A surface rich in leucine and valine offers a binder plenty to lean on, but greasy side chains say little about orientation, and any polar group covered along with them needs a partner to replace the water it loses. That is the problem posed by this NUDIX domain-containing protein from Gammaproteobacteria, where the site lies mostly on beta strands and mixes hydrophobic residues with a few polar and charged ones. The binder is a nanobody. Every structure and outcome here is computed, and none has been measured.

Target, possibly one domain of the full protein: MSSAEVLASVDIVALRLNPGHGLELLLIRRAQAPFAGQWALPGVLVNGRSADHSLDDAAVRALRDKARLEPAYLEQVATVGNAVRDPRGWSLSVFYLVLV

Starting nanobody: QVQLQESGGGLVQAGGSLRLSCAAAGRSFAILIMGWFRQAPGKEREFVGTMSSRGGRTYYADSVKGRFIISRDNAKNTVYLQMNSLKPEDTAVYYCAALALDLHHATVDLYWGQGTQVTVSS

This is the structural model for those sequences.
Amino acid sequence: MSSAEVLASVDIVALRLNPGHGLELLLIRRAQAPFAGQWALPGVLVNGRSADHSLDDAAVRALRDKARLEPAYLEQVATVGNAVRDPRGWSLSVFYLVLV
Amino acid sequence: QVQLQESGGGLVQAGGSLRLSCAAAGRSFAILIMGWFRQAPGKEREFVGTMSSRGGRTYYADSVKGRFIISRDNAKNTVYLQMNSLKPEDTAVYYCAALALDLHHATVDLYWGQGTQVTVSS
């Protein structure tokens, strides 16, 4: 019997350097939010068949496609996996901090 | 839910030093990045500095660069701000801020402390 399928994704916490003032947390304001008062992160499912050769590739793709930005710095900051975070079932995500 | 508590503020003479602490408490969260902001009377809140979750990258406002040092104790979910060579212009309420991930729902929110007063006399 094969193992149950687990969805794998990356999610991006993007921060912008504000010249003259250093790092600005304003990038945590949503560009697009499905819920008022909640944050929606840019993210993608990992596509190991063709698009992503690594988790970093998935993170760059997510930033490019969802935020139209190129990273200056990437850092994996957390991994969350459980049965409830995604209504499709058991999933995990690697969260990246990205500086642009 | 995350709660941030600043401590270490007070009155200090110009040229002196203070160390601020900010402890994060709550259930089922991971801190992604922590930082410091300040607000002087009659001014908007301004960025002071930040440190990423692994402590690999720090960023400072130009006005404090070289004088302020951010450090972190990951075991205690605590960030520190060492303030050296203090100037009257550094007088402000200092706020801790954190981006934290809810480990159950995988949501990210910004949290603020209540602030601690720093007063630098001439």

Numbering runs sequentially along each chain and follows no antibody scheme. All replacements are in the nanobody, and each candidate is built from and compared with the working design, the best one so far.

## Candidate 1: Arg54Lys + Tyr59Met + His104Ile

In CDR2, Arg54 hydrogen-bonds to the target's Glu75 and Gln76, and Tyr59 rests on the target's Leu99. In CDR3, His104 lies against the target's Val84 and bonds through its backbone to Asn82.

The combination is predicted to be beneficial and becomes the working design. Lys54 holds on to Glu75 but not Gln76, Ile104 keeps only the backbone bond, and Met59 reaches the target's Leu17 as well as Leu99. Flexible methionine may suit that leucine patch, though the gain cannot be assigned to any one replacement.

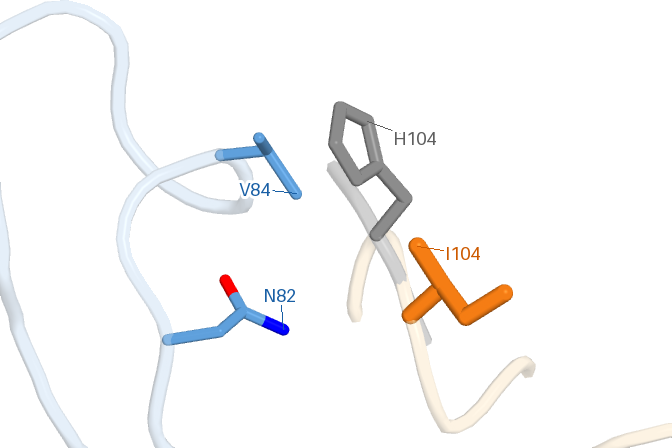
His104Ile beside the target's Asn82 and Val84, with the old side chain gray, the new one orange and target residues blue. In every panel, a dashed line is a polar contact in that particular model; some don't hold up in repeat predictions, and the text doesn't count them.

## Candidate 2: Ile33Pro + Gly56Arg

Ile33 in CDR1 sits against the target's Leu15 and Leu97, while Gly56 in CDR2 only grazes Tyr73 and Glu75.

This pair is expected to hurt badly. Pro33 touches the same leucines and Arg56 hardly meets Glu75, so the contacts explain little. Proline's restricted backbone, or the loss of glycine's flexibility, could strain the loops.

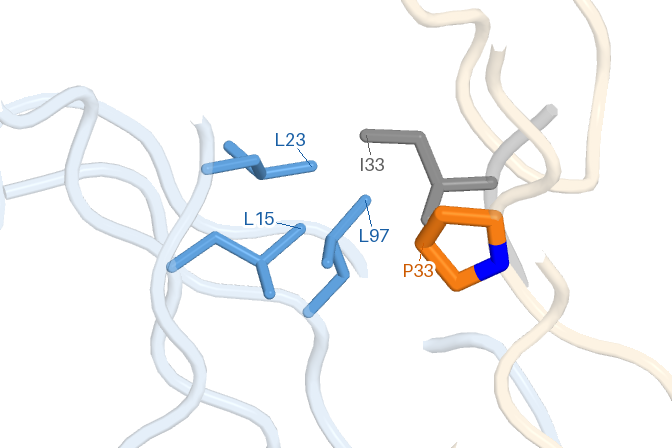
Ile33Pro with the target's Leu15, Leu23 and Leu97.

## Candidate 3: Ile104Val

Ile104 engages the target's Asn82 through its backbone. Shortening the side chain is predicted to be neutral, and isoleucine stays. Valine makes the same hydrogen bond, which suggests that the extra carbon contributes little.

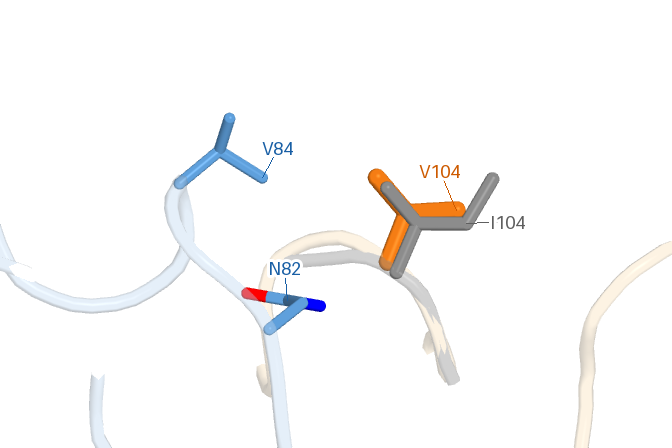
Ile104Val near the target's Asn82 and Val84.

## Candidate 4: Thr50Leu

Thr50 in CDR2 contacts the target's Leu23. Leucine here is expected neither to help nor to hurt, and is not kept. It meets the same partner, while the nanobody's Leu103 gains a backbone bond to the target's Asn82. A larger hydrophobic group apparently finds little more to cover.

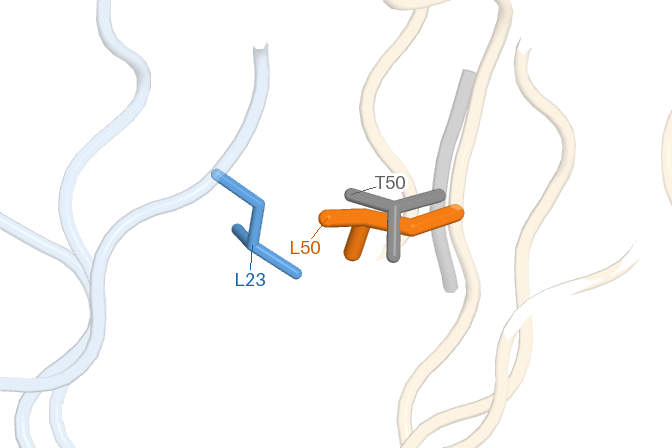
Thr50Leu next to the target's Leu23.

## Candidate 5: Leu32Ile + Ser52Asp + Leu101Ile

Leu32 in CDR1 leans on the target's Val77, Ser52 in CDR2 hydrogen-bonds to Glu75, and Leu101 in CDR3 covers Val80 and Phe95.

The net effect is predicted to be neutral, so the working design stands. Ile32 adds the target's Val13 and Leu97, but Ile101 gives up Val80. Asp52 bonds to Tyr73 while bringing its negative charge close to Glu75, and the nanobody's Lys54 loses its backbone bond to that glutamate. Gains and losses may cancel.

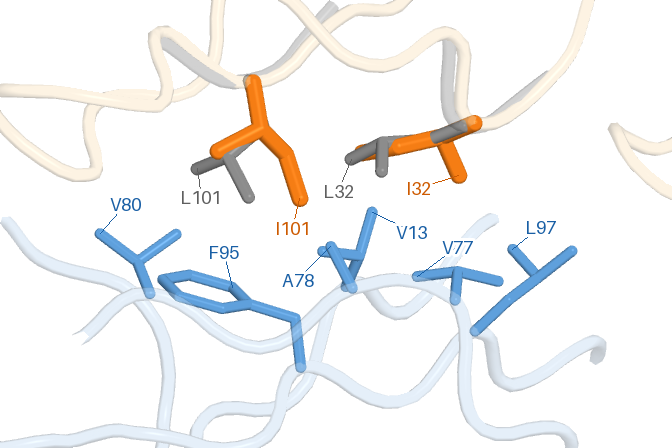
Leu32Ile and Leu101Ile among the target's Val13, Val77, Val80, Phe95 and Leu97.

## Candidate 6: Val108Gln

Val108 in CDR3 only brushes the target's Val13 and Leu41. The replacement is predicted to be neutral and is set aside. The longer glutamine settles against Leu41, while the nanobody's Thr50 slips off the target's Leu23. The position seems open enough to tolerate an amide without rewarding it.

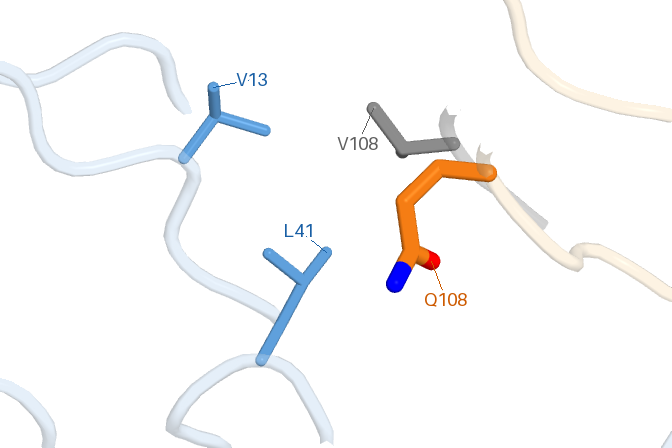
Val108Gln with the target's Val13 and Leu41.

## Candidate 7: Leu99Arg + Leu101Ala + Val108Leu

All three sit in CDR3. The nanobody's Leu99 is in faint contact with the target's Val13 and Leu15, Leu101 covers Val80 and Phe95, and Val108 skims Val13 and Leu41.

Together they are expected to make no real difference, and none is retained. Arg99 lies along the target's Leu15 and Leu25 and bonds to the backbone of Leu23. Leu108 spreads over Val13, Leu25, Leu41 and Phe95, and CDR2 gains hydrogen bonds to Glu75 and Val77. Ala101, however, scarcely reaches Phe95, and that loss may offset the additions.

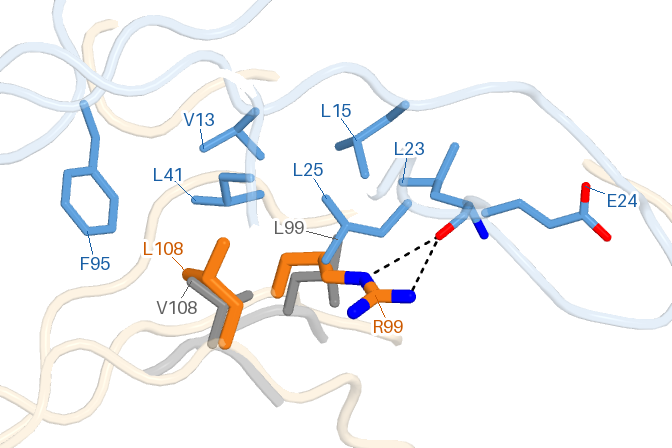
Leu99Arg and Val108Leu facing the target's Val13, Leu15, Leu23, Leu25, Leu41 and Phe95.

## Candidate 8: Gly56Glu

Gly56 lies at the fringe of the target's Tyr73 and Glu75, with no side chain to offer them.

Glutamate is predicted to be beneficial and joins the working design. It rests against Tyr73 and hydrogen-bonds to it. The nanobody's Ser52 switches from Glu75 to Tyr73, Ser53 picks up a backbone bond to Glu75, and Thr50 leaves the target's Leu23. Tyrosine offers both a ring and a hydroxyl, and the gain plausibly comes from CDR2 rearranging around it.

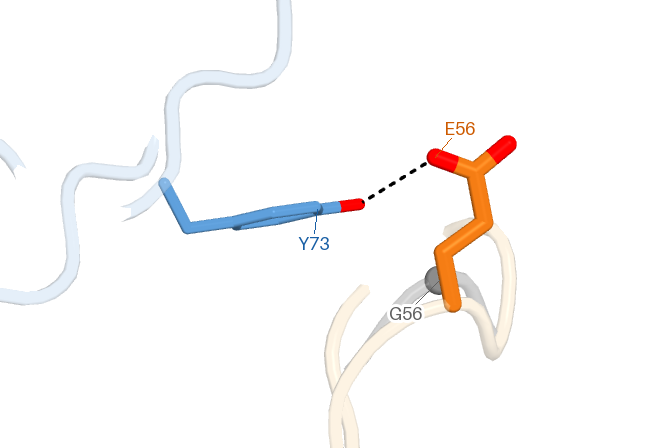
Gly56Glu beside the target's Tyr73.

## Candidate 9: Ile33Arg + Leu99Val

Ile33 contacts the target's Leu15 and Leu97, and the nanobody's Leu99 now rests on the target's Leu25.

The pair is expected to help, and both are carried forward. Arg33 forms a salt bridge with the target's Glu75 while still lying on Leu97, and Val99 takes over Leu15. The pose shifts: framework Phe37 arrives on the target's Leu17, Gly22 and Leu23, as Phe47 leaves Leu23 and Ser52 leaves Tyr73. Arginine's greasy stem and charged tip seem well matched to a spot where leucine borders glutamate, but its effect cannot be separated from that of Val99.

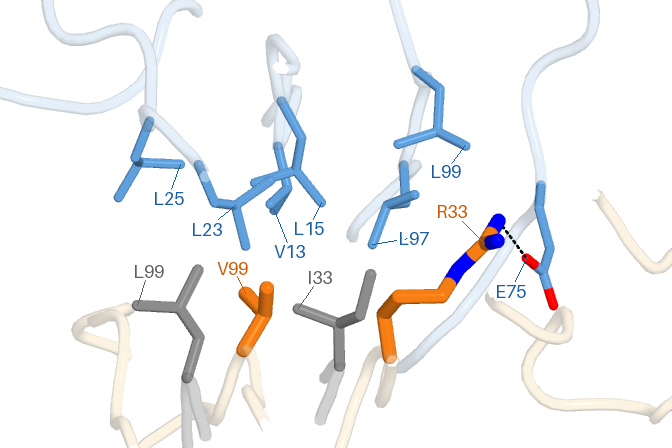
Ile33Arg and Leu99Val with the target's Leu15, Leu25, Glu75 and Leu97.

## Candidate 10: Glu56Leu + Leu101Trp + Leu110Gly

In the shifted pose, Glu56 has no consistent partner. Leu101 still covers the target's Val80 and Phe95, and Leu110 in CDR3 lies across Leu23, Glu24 and Leu25.

This set is predicted to be strongly deleterious and is dropped. No reliable binding geometry emerges, so new contacts cannot be read. Tryptophan may be too bulky at 101, and glycine removes a hydrophobic side chain at 110, but neither is tested alone.

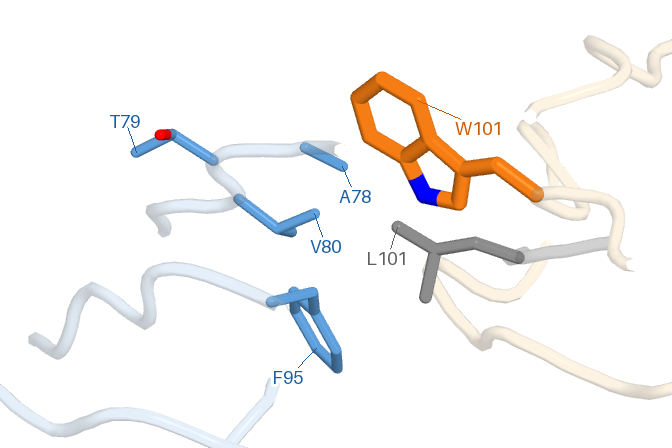
Leu101Trp near the target's Ala78, Thr79, Val80 and Phe95.

## Candidate 11: Arg33His + Ser52Lys + Leu110Phe

Arg33 pairs with the target's Glu75 and touches Leu97, Ser52 just skirts Glu75, and Leu110 spans Leu23 through Leu25.

These replacements are expected to hurt severely and are discarded. Phe110 keeps the old partners, but His33 moves to the target's Leu15 and Leu99, and Lys52 also lands on Leu99. The salt bridge is gone, and the nanobody's Phe37 and Glu44 lose framework contacts. Leaving Glu75 without its charged partner is one plausible cause.

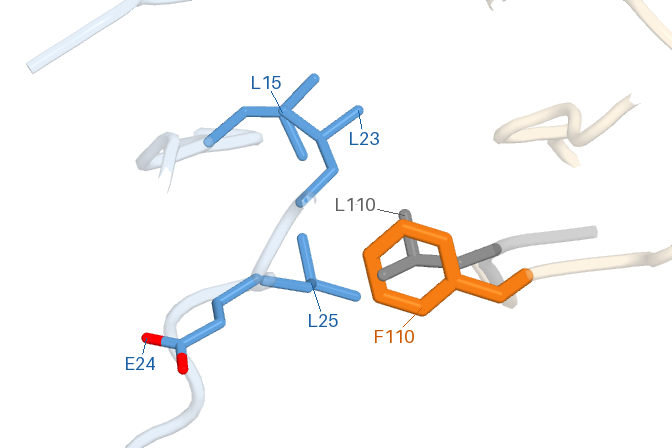
Leu110Phe against the target's Leu15, Leu23, Glu24 and Leu25.

## Candidate 12: Leu110Pro

Leu110 lies along the target strand carrying Leu23, Glu24 and Leu25. Proline alone is predicted to be strongly deleterious, so leucine stays. The nanobody no longer settles into a dependable pose. Proline shortens the side chain, constrains the backbone and removes its amide hydrogen, so either the packing or the shape of CDR3 could suffer.

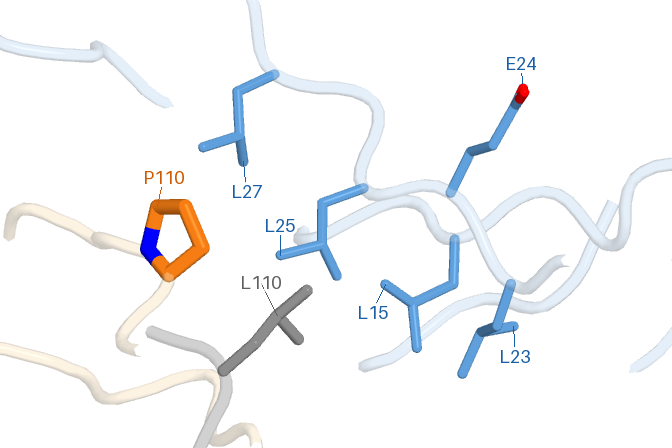
Leu110Pro with the target's Leu15, Leu23, Glu24, Leu25 and Leu27.

## Candidate 13: Arg33Val + Arg57Ile + Ala106Gly

Arg33 holds the salt bridge to the target's Glu75, Arg57 in CDR2 leans on Tyr73, and Ala106 in CDR3 nestles against Val80, Arg85 and Phe95.

The trio is expected to hurt greatly and is not adopted. Val33 touches the target's Leu15 and Leu97, and Ile57 reaches Tyr73, Glu75, Leu97 and Leu99. Yet the salt bridge disappears, Gly106 keeps only a faint hold, and the nanobody's Ser53 lets go of Glu75, though Ser52 and the backbone of Ile57 now bond to it. The broader hydrophobic contact apparently cannot repay these losses.

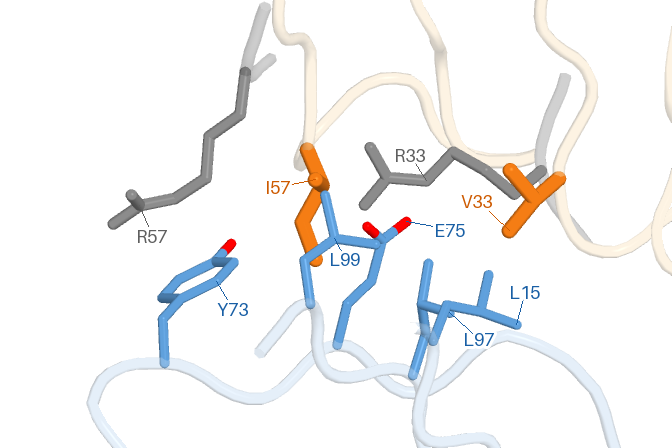
Arg33Val and Arg57Ile among the target's Leu15, Tyr73, Glu75, Leu97 and Leu99.

## Candidate 14: His105Tyr

His105 in CDR3 makes only glancing contact with the target's Val84 and Arg85. Tyrosine is predicted to be neutral, and histidine remains. The new ring is just as loosely engaged, probably because this position lies at the rim of the interface.

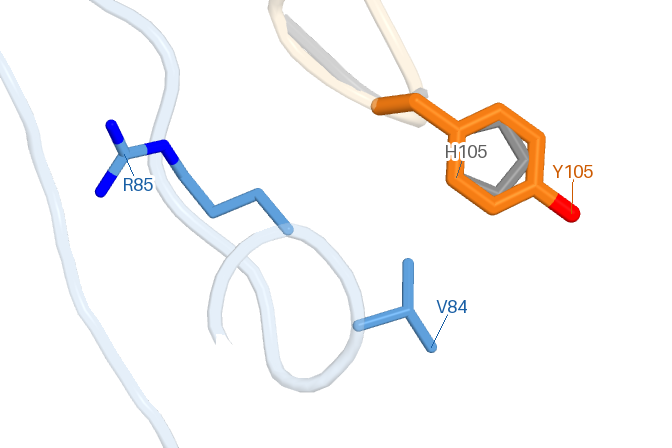
His105Tyr near the target's Val84 and Arg85.

## Candidate 15: Val99Asp + Ile104Leu

Val99 sits on the target's Leu15, and the backbone of Ile104 bonds to Asn82.

The pair is predicted to be highly deleterious and is rejected. No trustworthy pose is found. Aspartate is the likelier cause, since it would put a short charged group against leucine, whereas position 104 has held its backbone bond with several side chains. That remains an inference.

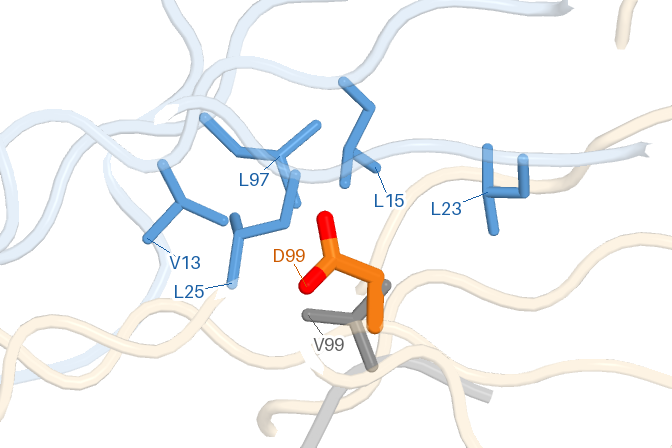
Val99Asp, overlaid on the working design's pose, with the target's Val13, Leu15, Leu23, Leu25 and Leu97.

## Candidate 16: Leu32Tyr + Ser53Leu + Leu101Asp

Leu32 rests on the target's Val77, Ser53 in CDR2 bonds to Glu75 through both backbone and side chain, and Leu101 covers Val80 and Phe95.

This combination is expected to hurt badly, leaving the working design unchanged. The complex cannot be placed with confidence. Leucine lacks the hydroxyl that served Glu75, aspartate brings charge to a hydrophobic patch, and tyrosine may crowd Val77. Any of these could contribute.

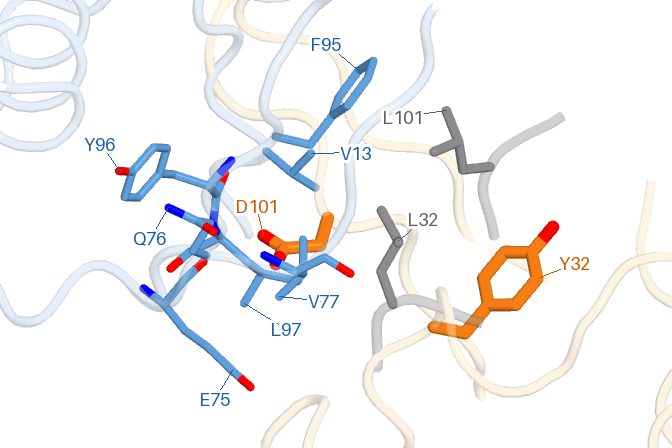
Leu101Asp and Leu32Tyr, overlaid on the working design's pose, with the target's Val13, Glu75, Val77, Phe95 and Leu97.

## What this target asks of a binder

The best design overall is candidate 9, which carries Ile33Arg + Arg54Lys + Gly56Glu + Tyr59Met + Leu99Val + His104Ile. It is predicted to be far better than the starting nanobody, with a confidently modelled interface.

Final nanobody: QVQLQESGGGLVQAGGSLRLSCAAAGRSFAILRMGWFRQAPGKEREFVGTMSSKGERTMYADSVKGRFIISRDNAKNTVYLQMNSLKPEDTAVYYCAAVALDLIHATVDLYWGQGTQVTVSS

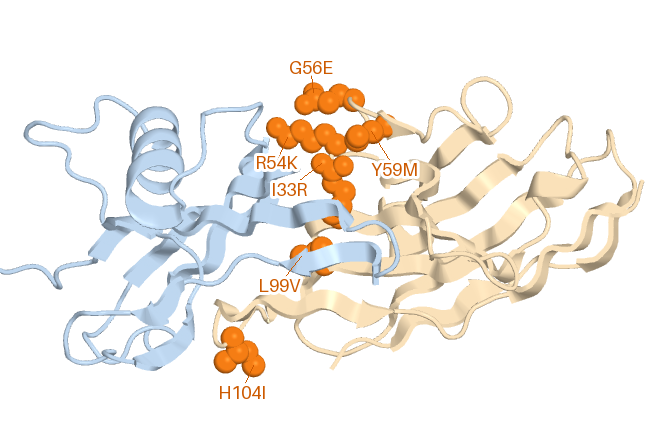
The whole final complex, with the target pale blue, the nanobody pale orange and side chains that differ from the start as orange spheres.

The predictions favor broad hydrophobic coverage by modestly sized side chains. In CDR3, Val99 meets the target's Leu15, Leu101 and Ala106 share Val80 and Phe95, and Leu110 lies over Leu23 through Leu25. The nanobody's Leu32 and Met59 cover the target's Val77 and Leu99, respectively. The framework aromatics Phe37, Phe47 and Trp112 extend the coverage over the target's Leu17, Gly22 and Leu23, while Glu44 and Arg45 bond to the backbone of the target's Gly20.

They also favor polar partners for the target's Glu75: a long positive side chain at 33 and a small hydrogen-bonding one at 53. Glutamate at 56 is predicted to help on its own, although its contact with the target's Tyr73 does not persist in the final pose. Position 104 mainly supplies backbone to the target's Asn82, and positions 50, 105 and 108 tolerate the single replacements tried.

The clearest thing to avoid is proline at 110. With less certainty, because they come in combinations, the predictions also disfavor proline at 33, giving up Arg33 once the salt bridge has formed, aspartate at 99 or 101, tryptophan at 101 and glycine at 106 or 110. Added contacts alone are a poor guide to predicted binding, especially when they come at the cost of the charge pairing or the existing hydrophobic fit.